# Substitutions in a minibinder against a bacterial DUF1772 domain-containing protein

Target sequence: MFGPFALTVAALFTGAAIYINWAEQPARLSLDDAAMLAEWKPAYRRGFQMQASLAVIGFILGTLEWLVTGKVIWLAGGAALLANWPFTIFAIMPVNKILEETPFERANEETRALIERWGMLHGVRSVLGLVSVGLFLWASI

Starting binder sequence: IVVIIIEVIEEDVKLAIFDFLEELLEFLAGFFYTDDDTSEVGVEVVEVLAEILEEARRRFEREIRRRRRRRRRELRRLLRRRRR

Co-folded model of the target and the binder:
Amino acid sequence: MFGPFALTVAALFTGAAIYINWAEQPARLSLDDAAMLAEWKPAYRRGFQMQASLAVIGFILGTLEWLVTGKVIWLAGGAALLANWPFTIFAIMPVNKILEETPFERANEETRALIERWGMLHGVRSVLGLVSVGLFLWASI
Amino acid sequence: IVVIIIEVIEEDVKLAIFDFLEELLEFLAGFFYTDDDTSEVGVEVVEVLAEILEEARRRFEREIRRRRRRRRRELRRLLRRRRR
Repeated sequence: MFGPFALTVAALFTGAAIYINWAEQPARLSLDDAAMLAEWKPAYRRGFQMQASLAVIGFILGTLEWLVTGKVIWLAGGAALLANWPFTIFAIMPVNKILEETPFERANEETRALIERWGMLHGVRSVLGLVSVGLFLWASI
Repeated sequence: IVVIIIEVIEEDVKLAIFDFLEELLEFLAGFFYTDDDTSEVGVEVVEVLAEILEEARRRFEREIRRRRRRRRRELRRLLRRRRR
């Protein structure tokens, strides 16, 4: 009976991810360059902690449900959520590194462009979350 | 006979998956300590998941033992038939 908890975790992940793309990114980008970067750094650090944890927890719960029920769709939903880890490592980390190393006093138009790119890449994480929720919902019915 | 081979492979694969989940849980536990935060919620979540995972593994191991006993009985029956 792990499926409902896996779905709940995936929904929490996805809601937070969509909020970042839908609400936080536009608000962040409306600030001047220094303020934008000063907001991004702590928001990313705390958001990463939350989202990375939820992805692992959702994968564990989905895999446990697959082990109990034999329904492979539970494993698939968990894998979709966990895919956020390799995507972040290979696609987002290079951008994150530059942004983390930039002092907010030195933020400029290049920094703004990187944060816009970060937001586009973050959209992939939101889609992966939606895929996971869809798979877990399908498994539940 | 093919059914027995599939069962043994399935059992080995699922035990490896339990090992992998346990490693992921240890990684997650370290993630909370590395945060330099006394996150009681994070530690409690990890502990609850660890107990759930241990119980799930124990249940699966009991099922493996039941399967092994059944397979031995079947083999013994087949060997007796050949001796006749």

The site on this DUF1772 domain-containing protein is helical and mostly hydrophobic. Target Trp66 and Leu67 lie at one end, Ile57, Phe59 and Ile60 in the middle, and Phe48 and the polar Arg45, Arg46 and Gln49 at the other end. The 84-residue binder meets it with two helices joined by a loop.

All structures and outcomes here come from computational prediction, and none is measured. Each mutant carries substitutions in the template, meaning the best binder so far.

## Phe27Ile, Phe31His and Leu49Tyr

This mutant scores far below the template. Originally, Phe27 and Phe31 in the binder's first helix cover target Trp85, Phe48, Gln49 and Ala52, while Leu49 in the second meets target Ile57. The mutant cannot be placed reliably, so lost hydrophobic packing is only a plausible cause.

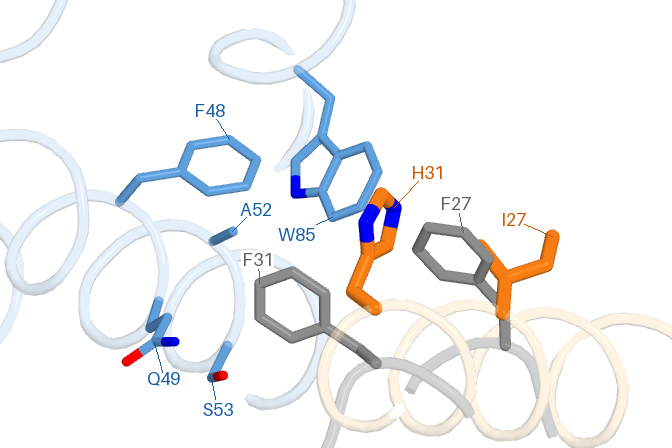
Phe31His and Phe27Ile near target Phe48, Gln49 and Trp85, with old side chains gray, new ones orange and target residues blue. In every panel, a dashed line is a polar contact in that particular model; some don't hold up in repeat predictions, and the text doesn't count them.

## Lys14Trp and Leu25Val

The predicted effect is strongly negative. In the template's first helix, Lys14 rests against target Leu67 and Leu25 grazes target Ile60. The bulky tryptophan may be hard to accommodate, but there is no dependable model of the complex to check.

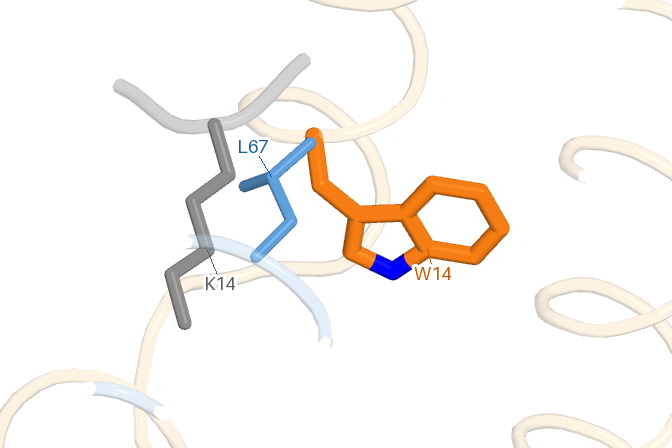
Lys14Trp beside target Leu67.

## Ile17Thr, Asp35Asn and Asp37Glu

The modelled interface improves, and this mutant becomes the template. Binder Thr17 keeps isoleucine's contact with target Trp66 and adds Leu67. In the loop, Asn35 preserves the hydrogen bond to target Gln49 and also packs against it. Glu37 forms salt bridges with target Arg45 and Arg46, where the shorter aspartate had no stable partner. Any of the three could contribute.

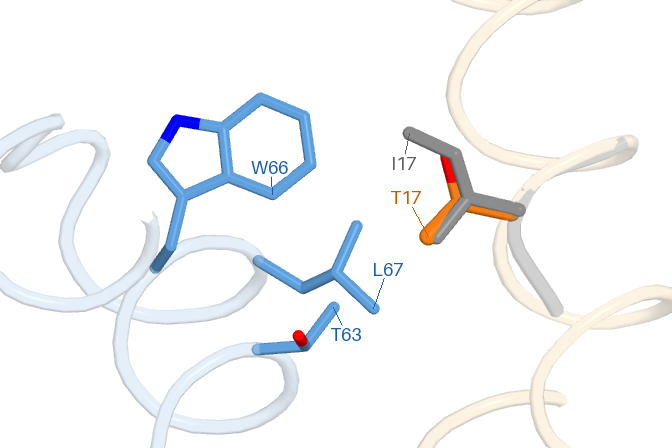
Ile17Thr near target Thr63, Trp66 and Leu67.

## Leu24Met and Asp36Pro

This pair is expected to enhance affinity and is carried forward. Binder Leu24 met only target Phe59, whereas the flexible methionine also reaches Val56, Ile60 and Leu82. Position 36 stays off the target, though proline may suit the start of the second helix. Binder Glu37 exchanges its bridge to target Arg46 for a hydrogen bond to Gln49.

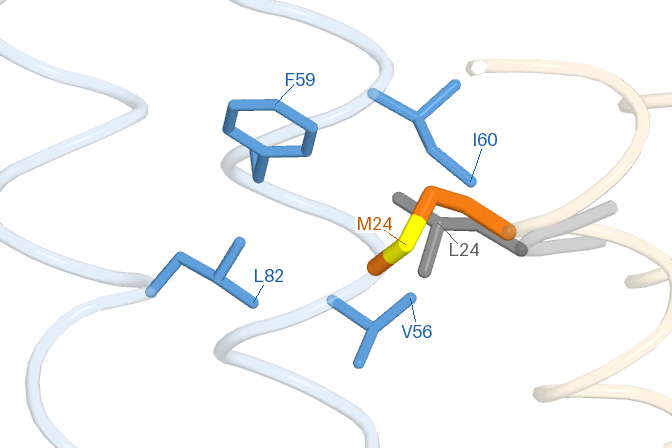
Leu24Met among target Val56, Phe59, Ile60 and Leu82.

## Leu21Phe and Met24Leu

The modelled interface deteriorates sharply, leaving no trustworthy binding position. In the template, Leu21 nestles among target Phe59, Ile60, Thr63 and Leu64, beside the patch held by binder Met24. Since earlier templates accommodate Leu24, the larger ring at 21 is the likelier problem.

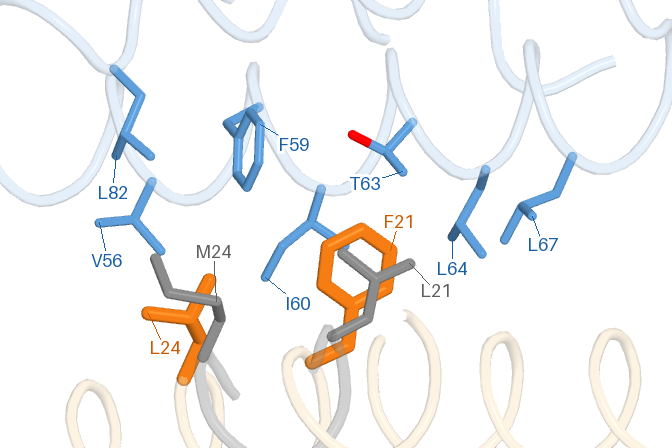
Leu21Phe and Met24Leu near target Phe59, Ile60, Thr63 and Leu64.

## Leu25Val and Ile52Ala

The mutant scores above the template and replaces it. Both smaller side chains keep their partners: binder Val25 brushes target Ile60, and binder Ala52 touches target Phe2. Binder Leu49 gains target Ile60 and Leu61, so trimming may let the second helix settle differently. Valine's acceptance here also points to Lys14Trp as the earlier liability.

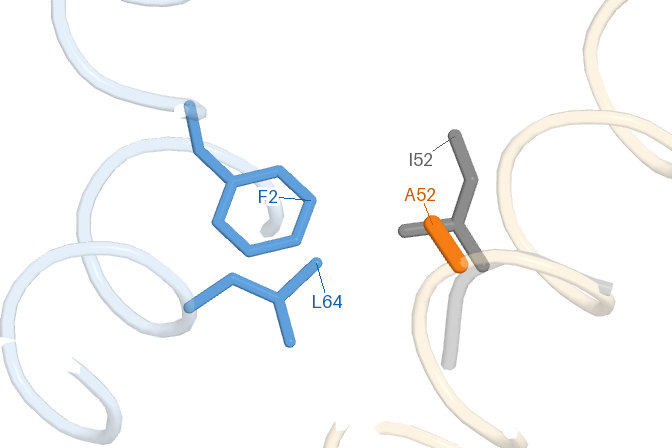
Ile52Ala near target Phe2 and Leu64.

## Leu21Tyr and Ala52Tyr

These substitutions are expected to reduce affinity greatly. They put large rings where binder Leu21 meets target Ile60, Thr63 and Leu64 and where binder Ala52 meets target Phe2. Crowding is a reasonable inference, although the mutant's placement is too uncertain to show it.

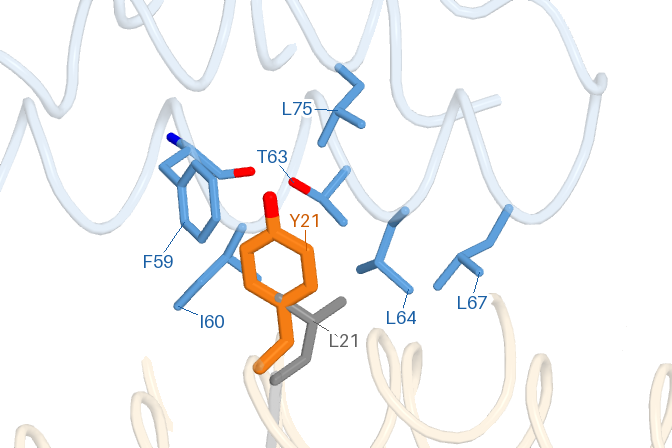
Leu21Tyr, laid onto the template's pose, near target Ile60, Thr63 and Leu64.

## Phe31Ser and Ala52Tyr

The predicted effect is large and negative. Binder Phe31 spans target Phe48, Gln49, Ala52, Ser53 and Trp85, and the small, polar serine holds none of them. Binder Tyr52 still touches target Phe2, making the missing ring at 31 the more evident explanation.

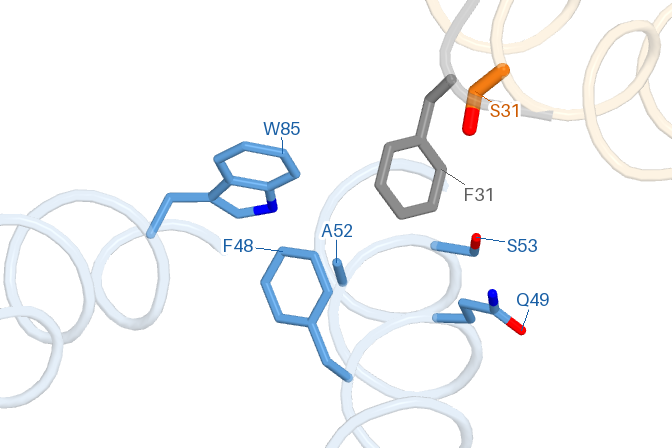
Phe31Ser near target Phe48, Gln49 and Trp85.

## Ser39Gly and Ile64Leu

This mutant scores about level with the template, which is retained. Both positions lie in the binder's second helix, and neither engages the target consistently before or after substitution.

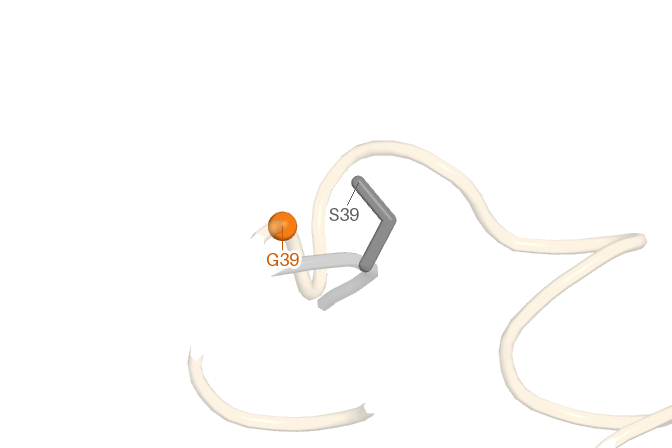
Ser39Gly, with no target residue close enough to draw.

## Phe18Met and Leu49Val

Here the modelled interface deteriorates markedly. Binder Met18 keeps phenylalanine's contact with target Leu67 and adds Leu64, while Val49 shifts from target Ile60 and Leu61 to Ile57 and Ile60. Elsewhere, binder Thr17 loses target Trp66 and Glu37 loses its bridge to target Arg45. The smaller side chains may fill space less well, but the contacts do not clearly explain so large a drop.

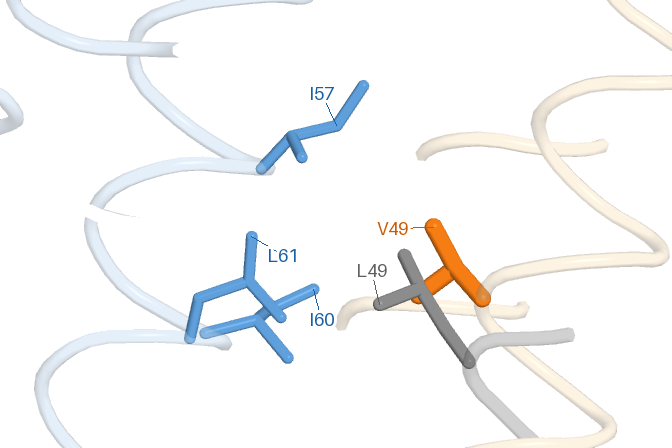
Leu49Val near target Ile57, Ile60 and Leu61.

## Phe32Tyr, Glu44Ala and Arg65Pro

Together these score below the template. Binder Tyr32 keeps the packing against target Ser53 and adds a hydrogen bond to it, while binder Phe31 loses target Ala52. Binder positions 44 and 65 make no lasting contact, but a proline within the second helix may disrupt its backbone hydrogen bonding.

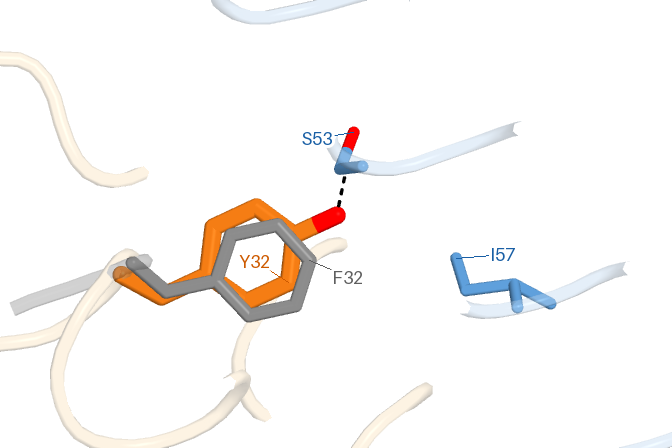
Phe32Tyr near target Ser53 and Ile57.

## Leu21Ile and Asn35Gln

The predicted effect is neutral, and the template stands. Binder Ile21 retains target Ile60 and Thr63 but loses Leu64, and Gln35 preserves the hydrogen bond to target Gln49. Position 21 apparently accepts another aliphatic side chain of leucine's size.

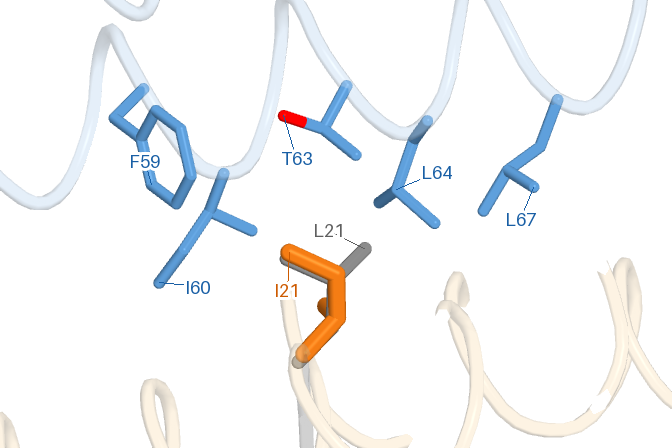
Leu21Ile near target Ile60, Thr63 and Leu64.

## Phe18Ala and Phe31Leu

Removing these two rings is expected to reduce affinity substantially. Binder Ala18 no longer reaches target Leu67, and Leu31 keeps only target Trp85 from phenylalanine's broad patch. Hydrophobicity alone may be insufficient at 31, though the two losses cannot be separated.

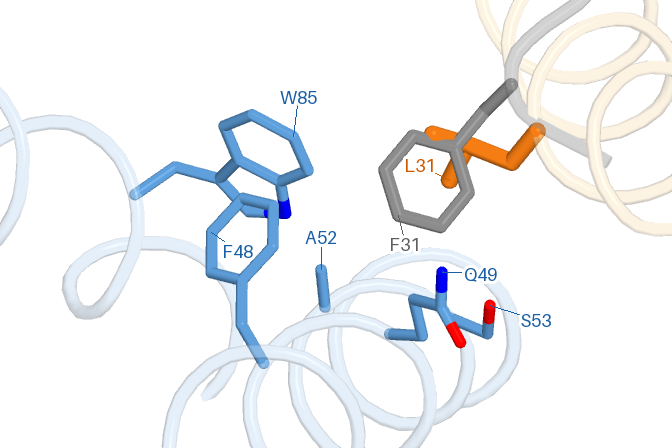
Phe31Leu near target Phe48, Gln49 and Trp85.

## Met24Leu, Glu37Asp and Val43Glu

Predicted affinity is essentially unchanged, so these are not adopted. Binder Leu24 holds target Phe59 and Ile60 but loses Leu82. Asp37 bridges target Arg45 and Arg46 without glutamate's hydrogen bond to Gln49, and binder position 43 remains off the interface. Methionine at 24 therefore seems dispensable.

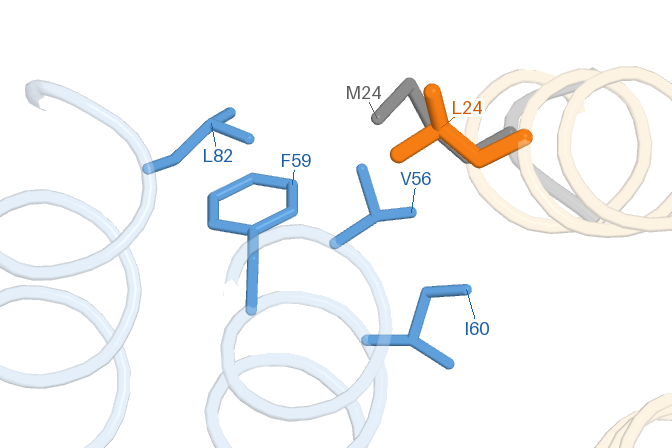
Met24Leu near target Phe59, Ile60 and Leu82.

## Lys14Arg and Leu21Trp

The mutant scores far below the template and has no reliable docked arrangement. Arginine preserves the charge of binder Lys14, which lies against target Trp66 and Leu67. Tryptophan at 21 is the more drastic change, plausibly too large for leucine's space among target Ile60, Thr63 and Leu64.

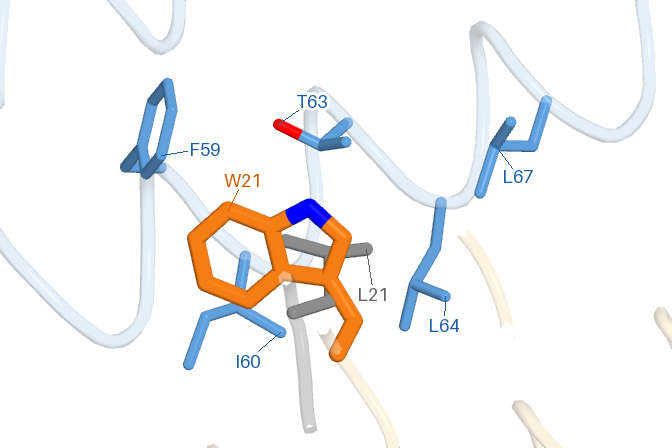
Leu21Trp near target Ile60, Thr63 and Leu64.

## Phe31Asn and Val45Trp

This pair has a strongly negative predicted effect. Binder Asn31 merely skims target Ser53, abandoning the rest of phenylalanine's patch. Trp45, despite its size, loses valine's contact with target Ile57. Either loss of packing could matter.

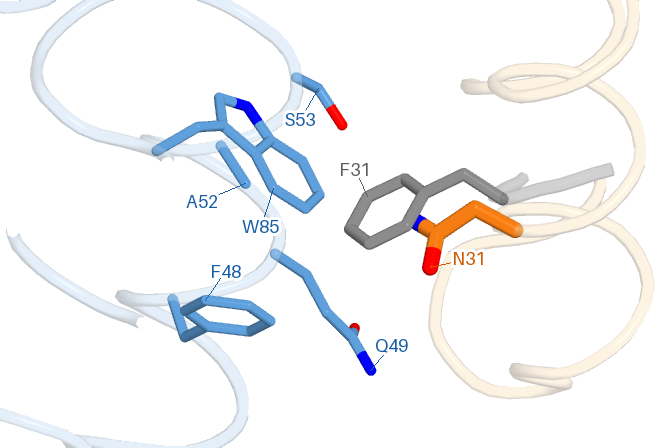
Phe31Asn near target Phe48, Ser53 and Trp85.

## Asn35Phe and Leu53Val

The modelled interface improves, and both substitutions are kept. Binder Phe35 gives up the hydrogen bond to target Gln49 and lies against both Phe48 and Gln49. Binder Val53 packs against target Leu64, which leucine only grazed. Target Gln49 also loses its hydrogen bond from binder Glu37 but gains contact with Thr38, so added packing may outweigh the lost polar bonds.

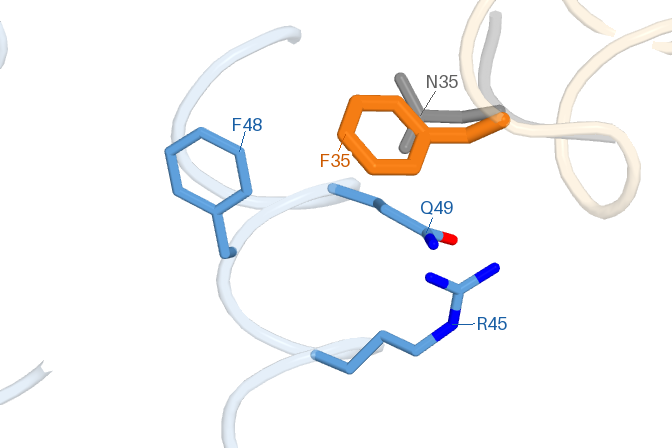
Asn35Phe near target Arg45, Phe48 and Gln49.

## The final design and what the target wants

This last mutant is the best overall and scores far above the starting binder. It carries Ile17Thr, Leu24Met, Leu25Val, Asp35Phe (by way of asparagine), Asp36Pro, Asp37Glu, Ile52Ala and Leu53Val.

Final sequence: IVVIIIEVIEEDVKLATFDFLEEMVEFLAGFFYTFPETSEVGVEVVEVLAEAVEEARRRFEREIRRRRRRRRRELRRLLRRRRR

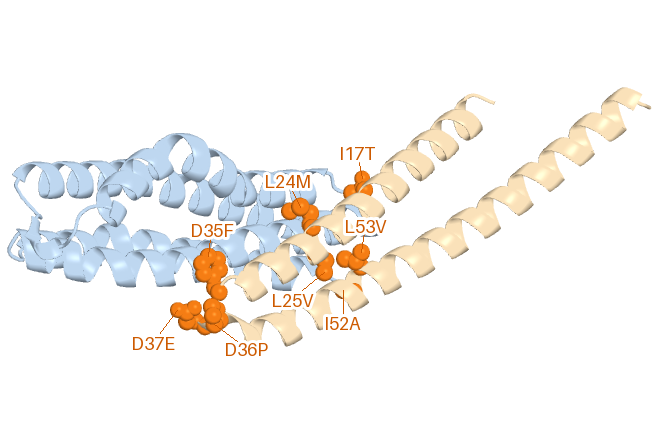
The final complex, with the target pale blue, the binder pale orange and side chains that differ from the start as orange spheres.

Because substitutions always come in groups, individual preferences are inferred. On the binder's first helix, the predictions favor phenylalanine at 31, spanning target Phe48 and Trp85, and leucine or isoleucine at 21, against target Ile60 and Thr63. Methionine or leucine suits position 24, beside target Phe59, and Phe18 appears worth keeping against target Leu67.

Beyond that helix, they favor phenylalanine at 35 beside target Phe48, an acidic residue at 37 facing target Arg45 and Arg46, and leucine at 49 over target Ile57, Ile60 and Leu61. Small hydrophobic side chains suffice at binder positions 52 and 53.

The predictions argue against aromatic rings at 21 and against replacing Phe31, and more tentatively against tryptophan at 14 and proline deep within the second helix.